The target is an ImmA/IrrE family metallo-endopeptidase from Pseudomonadota.

Target sequence: MRRLQTRLLKHRKEAKMVVNIFSLINEFQDRYPVDVNGLARALGIEVNYAYLGKDVSGMIERTNTGSYRITVNENDPRTRQRFTIAHELGHFIYHKDKMGEGIDDDRMYRSTNVGKYHNTNIGPREETQANKFAASLLMPMDIINQLKSDGINDCGMLADMLDVSKHAMCIRLGEPYEG

Starting binder sequence: MKKRFTDEEIYEVVKEVFPEFYHPDDEAWLELASRAFIALIKELGGEYTREELKELAREFLEEAR

The two are predicted to dock like this:
């Protein structure tokens, strides 16, 4: 009798960590726009703003003390900075075991092709996972559908209310966007 | 009836019950939940019916909310 219960307690670590992460995300998604900086802080992740050159949107790295730091390109627009933070949180959640000392990321729009070439374990599949995480965090479909049912159907208005770019919202909804 | 499910089969069970808890277009949550539930089932071991596995998946997703 007690063998099964003891085995359950010992072997549930990863599942318990994911449930705790889900609960935290749900708490932050009670309000929109989502406080992405606050979520990073709640996960114990430092967020810094610095110039990273014209080709880098951001990075996540493991510090010498074993904690994590996100650095965001200070020259990017606020909506891109918010997406970058969410994207790097995706790497923290999905790709921690592949991170090594860190991950660099290129331009945000469709620049999921290659980050900095110091991390060979992060490829296009991992970048897609991080982008999908960022989209779900910043643009949750339940909130979008609630806003639409309240009569807010314009892609630009939805983007403004969730504090994302119109382009990002149009992609999320499968709608055309102007150049 | 009872069998040992593969990772892919466990994923399909989670995907089937997932819309009861989250919008299907929030794919990141499906992926994260599936990874965690697969790990849980592998740690528990044993054999299940599909219906038993579905109920476990519902309990797991309910606890996450």
């Amino acid at each position: 009798m007690r063998r099964l219960q003891t085995r359950l307690l010992k072997h549930r670590k990863e599942a318990k960590m994911v449930v705790n992460i889900f609960s935290l995300i749900n708490e932050f998604q009670d309000r929109y726009p989502v406080d992405v900086n606050g979520l990073a802080r709640a996960l114990g992740i430092e967020v810094n703003y610095a110039y990273l050159g014209k080709d880098v949107s951001g990075m996540i790295e493991r510090t010498n003390t074993g904690s994590y730091r996100i650095t965001v390109n200070e020259n990017d627009p606020r909506t891109r900075q918010r997406f970058t933070i969410a994207h790097e949180l995706g790497h923290f959640i999905y790709h921690k075991d592949k991170m090594g000392e860190g991950i660099d990321d290129d331009r945000m729009y469709r620049s999921t092709n290659v980050g900095k070439y110091h991390n060979t374990n992060i490829g296009p599949r991992e970048e897609t996972q991080a982008n999908k995480f960022a989209a779900s965090l910043l643009m949750p479909m339940d909130i979008i559908n609630q806003l639409k049912s309240d009569g807010i159907n314009d892609c630009g208005m939805l983007a403004d209310m969730l504090d994302v770019s119109k382009h990002a919202m149009c992609i999320r909804l499968g709608e055309p966007y102007e150049g | 009836m009872k069998k040992r499910f593969t990772d892919e089969e466990i994923y399909e069970v989670v995907k089937e019950v997932f819309p009861e808890f989250y919008h299907p277009d929030d794919e990141a949550w499906l992926e994260l939940a599936s990874r965690a539930f697969i790990a849980l089932i592998k740690e528990l071991g044993g054999e299940y019916t599909r219906e038993e596995l579905k109920e476990l998946a519902r309990e797991f997703l309910e606890e996450a909310r």

These structures and outcomes are all model-based predictions, and none has been tested experimentally.

Problem: Is binding impaired by Ala28Ile + Glu43Arg in the binder?

Solution: Yes, severely, the model predicts, so the parent sequence (the best design so far) stays. Ala28, in helix 2, sits against target Phe133 and hydrogen-bonds through its backbone to target Tyr94, while Glu43 touches target His11. The variant cannot be placed reliably. Crowding by isoleucine or the charge reversal could be responsible.

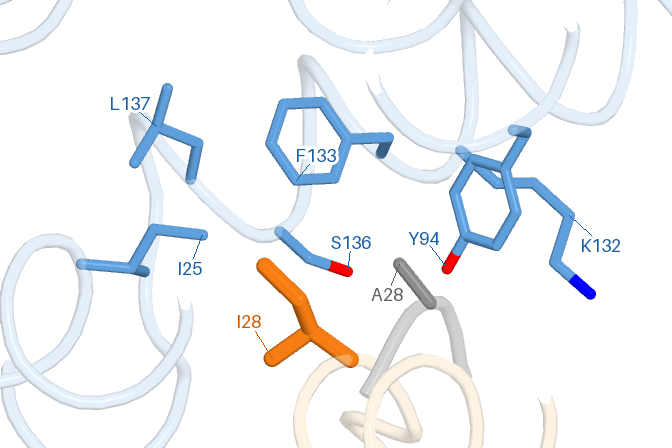
Ala28Ile near target Tyr94 and Phe133, with the old side chain gray, the new one orange and target residues blue. Each close-up shows one of several predicted models, with close polar atoms joined by dashes; a bond that most other predictions lack is treated as absent in the text.

Problem: Does His23Gln + Phe60Gln improve binding to the target?

Solution: No, predicted binding is far worse, and the parent stays. Loop residue His23 contacts target Met141 and Asn145, and Phe60, in helix 3, rests on target Val19. No dependable pose remains, perhaps because polar glutamine replaces a hydrophobic ring poorly.

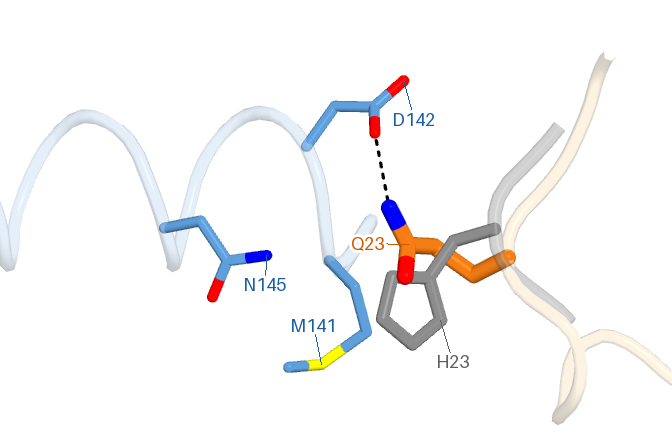
His23Gln near target Met141, Asp142 and Asn145.

Problem: Does the Tyr11Lys + Trp29Met + Glu59Gln variant bind more tightly than the parent sequence?

Solution: Yes, it is predicted to, and it becomes the parent. In helix 2, Met29 keeps tryptophan's contacts with target Phe22 and Ile25 but gives up Phe133, Ser136 and Leu137. Gln59 reaches target Leu4, while position 11 stays off the interface. Binder Ala36 and Ala39 gain target Val19 and Ala15, so the slimmer methionine may let the helix settle, though no swap is isolated.

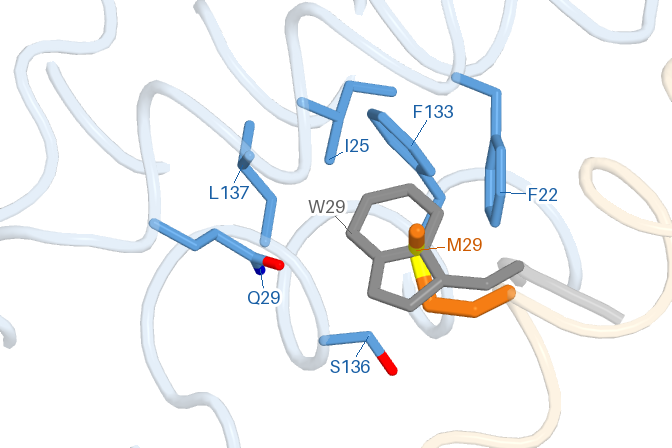
Trp29Met near target Phe22, Ile25 and Phe133.

Problem: Is binding impaired by Tyr22Phe + Glu43Asp + Leu56Val?

Solution: Yes, modelled binding weakens, and the parent stays. Without its hydroxyl, binder residue 22 loses a hydrogen bond to target Asn26. Asp43 keeps the salt bridge to target Arg12 but no longer reaches Leu8, and Val56 loses target Leu4. The shorter side chains may leave this hydrophobic patch less covered.

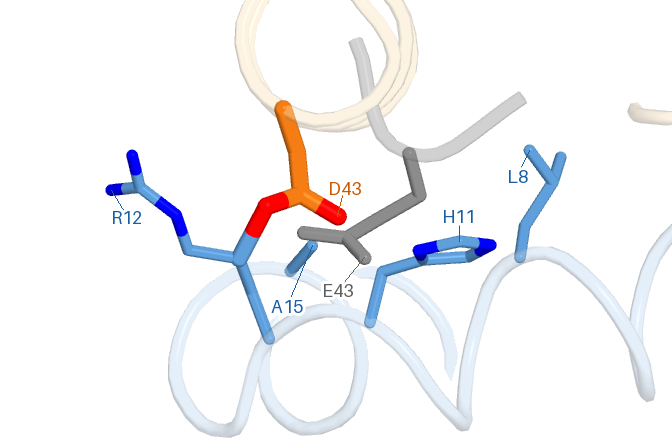
Glu43Asp near target Leu8, His11 and Arg12.

Problem: Does Leu40Ile + Leu44Val + Gln59Met improve binding?

Solution: No, the prediction is roughly neutral, and the swaps are dropped. Residue 40 trades target Leu4 and Leu8 for Val19, while residues 44 and 59 lose target Arg7 and Leu4, respectively. Those contacts appear dispensable, or the new one compensates.

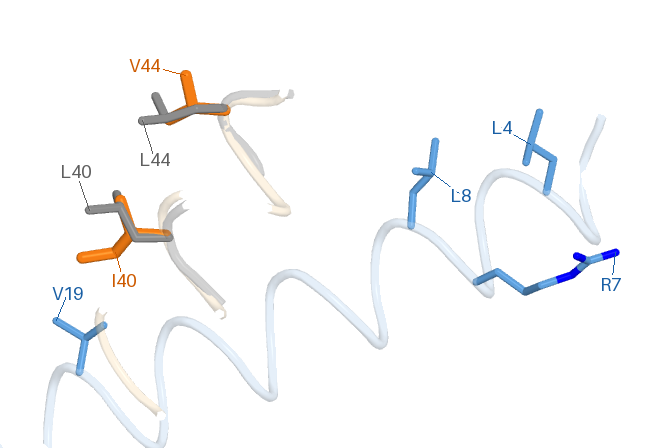
Leu40Ile + Leu44Val near target Leu4, Arg7, Leu8 and Val19.

Problem: Does the Arg35Leu + Leu44Met variant bind more tightly than the parent sequence?

Solution: Yes, predicted binding is tighter, and both swaps carry forward. In helix 2, Arg35 only grazes target Val18, Ile93 and Tyr94, whereas leucine settles against Tyr94. Residue 44 moves from target Arg7 to Leu8. Both swaps pair nonpolar side chains with nonpolar partners, which plausibly explains the gain.

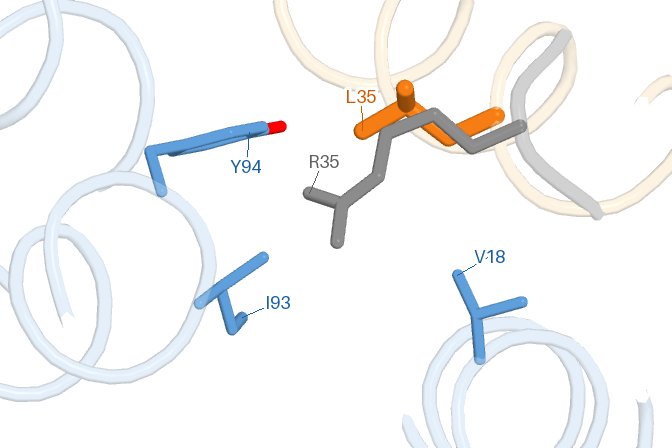
Arg35Leu near target Val18, Ile93 and Tyr94.

Problem: Is binding impaired by Phe21Leu + Tyr22Gly + His23Ile?

Solution: Not at all; it is predicted to improve, giving a new parent. None of the new residues holds a lasting contact, so the links from these positions to target Asp142, Phe22, Asn26 and Met141 disappear. Instead, binder Pro24 meets target Met141 and Asp142, and binder Asp26 hydrogen-bonds to target Ser136. Glycine's flexibility may let the loop reseat.

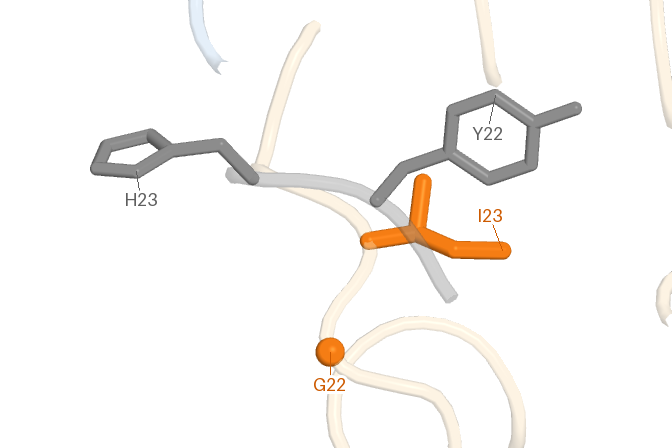
Tyr22Gly + His23Ile, with the old binder laid onto the new pose and no target residue close enough to draw.

Problem: Does Leu32Met + Glu43Arg improve binding?

Solution: No, it is predicted to be much worse, and the parent stays. Leu32 lies against target Phe22 and Ile25, its backbone bonded to Tyr94, and Glu43 now touches target Ala15. The model finds no trustworthy pose. Arg43 again accompanies a collapse, possibly through repulsion by target Arg12, though methionine may also contribute.

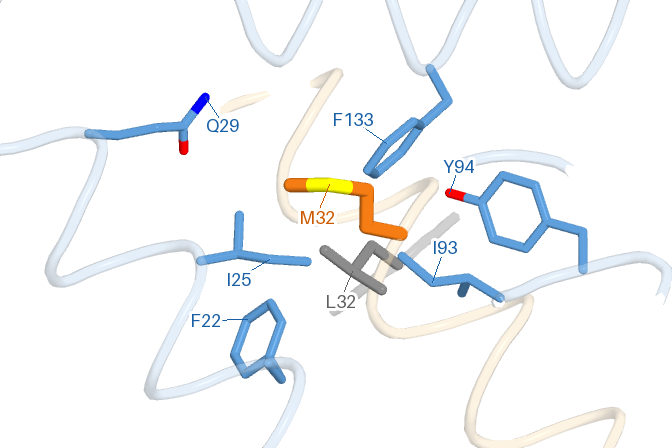
Leu32Met near target Phe22, Ile25 and Tyr94.

Problem: Does the Ala33Pro + Ala36Lys + Glu63Asp variant bind more tightly than the parent sequence?

Solution: No; computed binding is much weaker, and the parent stays. Both alanines face target Phe22. Lys36 forms a salt bridge with target Glu14, and Asp63 brushes target Arg12, but the binder shifts, losing its Pro24 contacts and Glu27's salt bridge to target Lys132. Proline probably distorts helix 2, and lysine may be too large here.

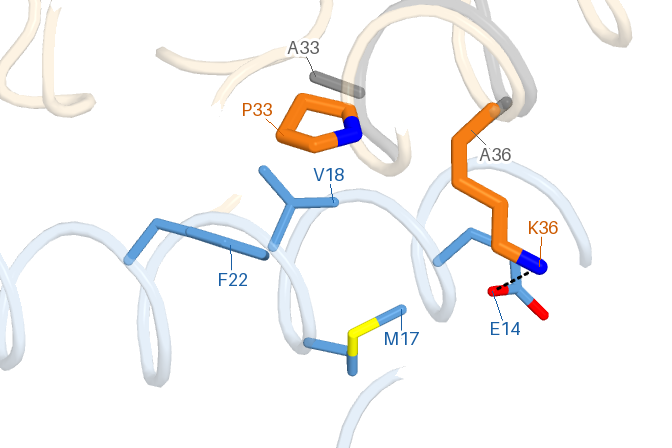
Ala36Lys + Ala33Pro near target Glu14, Val18 and Phe22, with the old binder laid onto the new pose.

Problem: Is binding impaired by Ala28Ser + Leu61Met?

Solution: Yes, in the prediction, so the parent stays. Ala28 rests on target Lys132, whereas serine only skims it and its neighbors. Residue 61 contacts target Phe22 either way. That points tentatively to serine, which is more polar and less favorable in a helix.

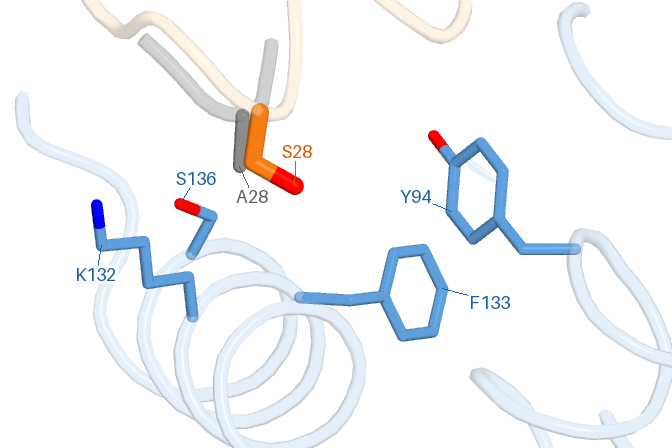
Ala28Ser near target Tyr94, Lys132, Phe133 and Ser136.

Problem: Does Glu31Met + Arg65Leu improve binding?

Solution: No, modelled binding is far worse, and the parent stays. Glu31 only brushes target Tyr94 and the terminal Arg65 has no lasting partner, yet the variant has no reliable pose. The contacts do not explain this.

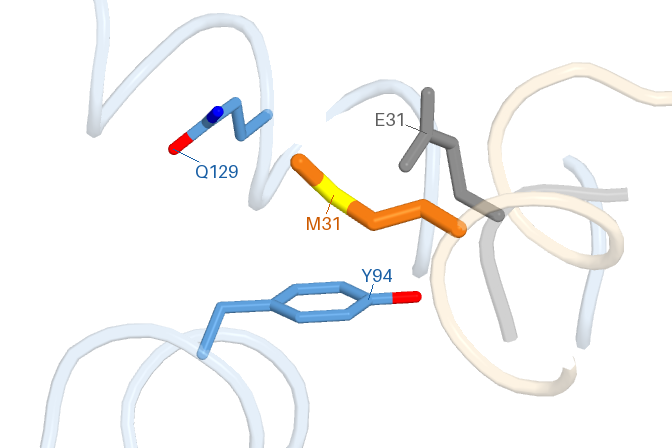
Glu31Met near target Tyr94 and Gln129.

Problem: Does the Glu31Met + Leu35Gln + Glu43Gln variant bind more tightly than the parent sequence?

Solution: No; predicted binding is far weaker, and the parent stays. The pose is again uncertain. Glutamine puts a polar group where Leu35 meets target Val18 and Tyr94, and the other swaps remove negative charges. Any of these could matter.

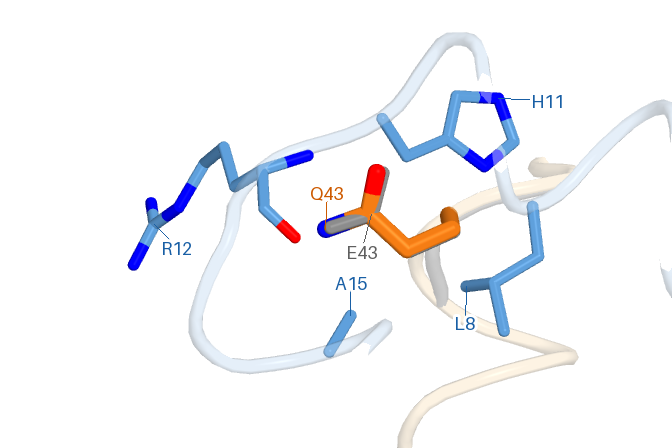
Glu43Gln near target His11, Arg12 and Ala15, with the variant laid onto the earlier design's pose.

Problem: Is binding impaired by Leu40Val + Glu43Tyr + Phe60Ile?

Solution: Yes, the predicted loss is large, and the parent stays. Residue 40 remains marginal, and residue 43 moves from target Ala15 to His11 and Arg12. Ile60 loses phenylalanine's contact with target Phe22, as does binder Ala36. Losing that ring-to-ring packing is a plausible cause.

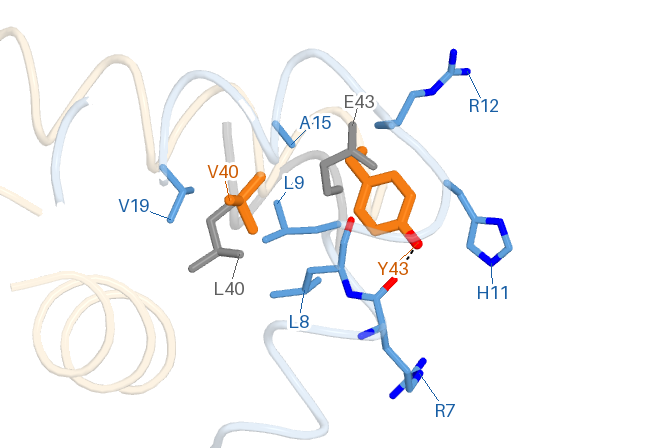
Glu43Tyr + Leu40Val near target His11, Arg12, Ala15 and Val19.

Problem: Does Leu40Met + Glu43Gly + Phe60Ile improve binding?

Solution: No, computed binding is much worse, and the parent stays. All three new residues make only glancing contacts, and Ile60 again misses target Phe22. The binder shifts, pulling its Leu32 off target Ile25 and its Pro24 off target Met141. Glycine may also loosen helix 2.

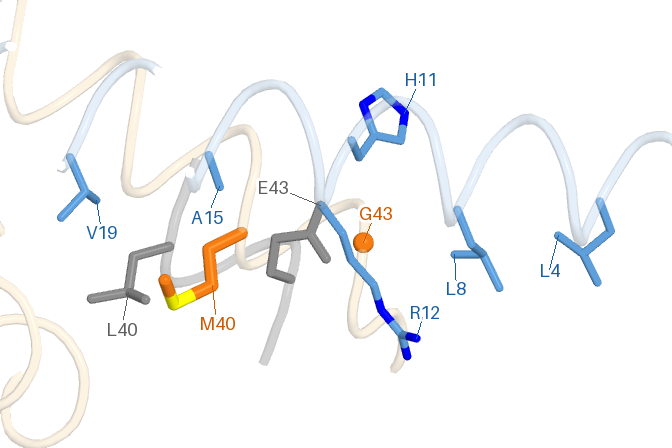
Glu43Gly + Leu40Met near target Leu8, His11, Arg12 and Ala15.

Problem: Does the Ala36Leu + Leu56Val + Phe60Tyr variant bind more tightly than the parent sequence?

Solution: No; it is expected to bind far more weakly, and the parent stays. Residue 36 trades target Val19 for Val18, and Tyr60 leaves target Phe22 for Ala15 and Val19. Val56 gains target Leu4 and Leu8, but the shifted binder loses contacts with target Ile25, Ser136 and Met141. Added bulk at 36 or 60 may displace it.

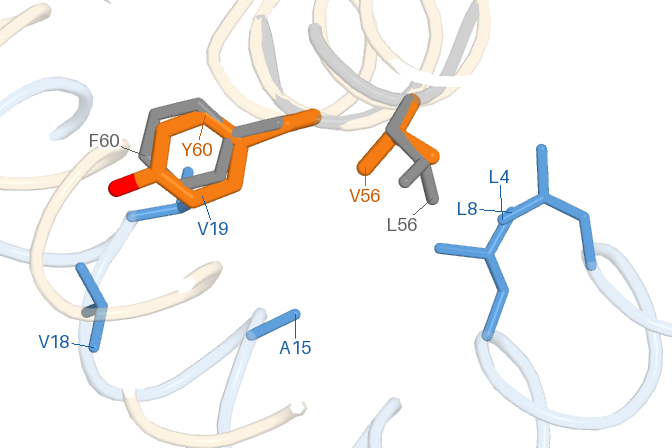
Phe60Tyr + Leu56Val near target Leu4, Leu8, Ala15 and Val19, with the old binder laid onto the new pose.

Problem: Is binding impaired by Asp26Tyr + Glu31Gln + Arg65Ala?

Solution: Yes, heavily, by prediction, and the parent stays. Loop residue Asp26 hydrogen-bonds to target Ser136 and forms a salt bridge with Arg172, which uncharged tyrosine cannot do. No credible pose emerges, although that also holds for the other variants that change Glu31.

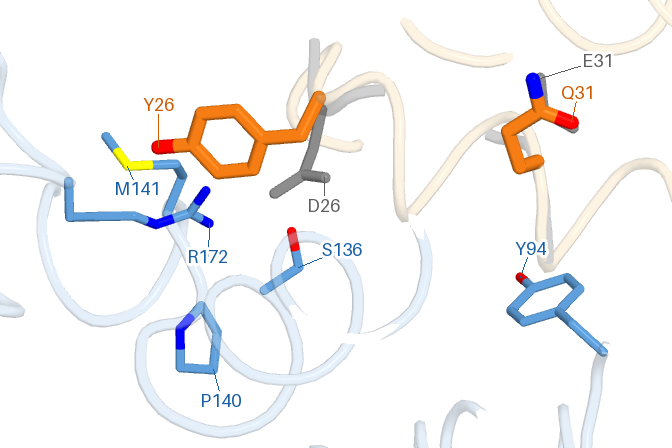
Asp26Tyr + Glu31Gln near target Tyr94, Ser136 and Arg172, with the variant laid onto the earlier design's pose.

The best design carries Tyr11Lys + Trp29Met + Glu59Gln, Arg35Leu + Leu44Met, and Phe21Leu + Tyr22Gly + His23Ile. It has a confidently modelled interface and is predicted to bind far better than the start.

Final binder sequence: MKKRFTDEEIKEVVKEVFPELGIPDDEAMLELASLAFIALIKEMGGEYTREELKELARQFLEEAR

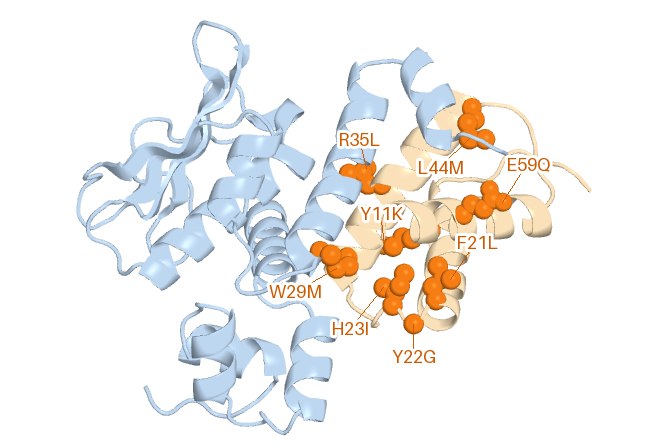
The whole final complex, with the target pale blue, the binder pale orange and side chains that differ from the start as orange spheres.

The predictions favor a binder that surrounds target Phe22 with nonpolar side chains: Leu32, Ala33 and Ala36 from helix 2, and Phe60, Leu61 and Ala64 from helix 3. Binder Leu35 covers target Val18 and Tyr94, and Met29 appears to serve in place of the larger tryptophan. At the edge, the favored loop puts Pro24 against target Met141, while acidic Asp26 and Glu27 pair with target Arg172 and Lys132.

The predictions also favor keeping alanine at binder positions 28, 33 and 36, phenylalanine at 60, and glutamate at 31 and 43. They argue against bulk where helix 2 lies close to the target, proline or glycine within that helix, and polar replacements on the hydrophobic face. Because every variant combines swaps, these single-position preferences remain inferences.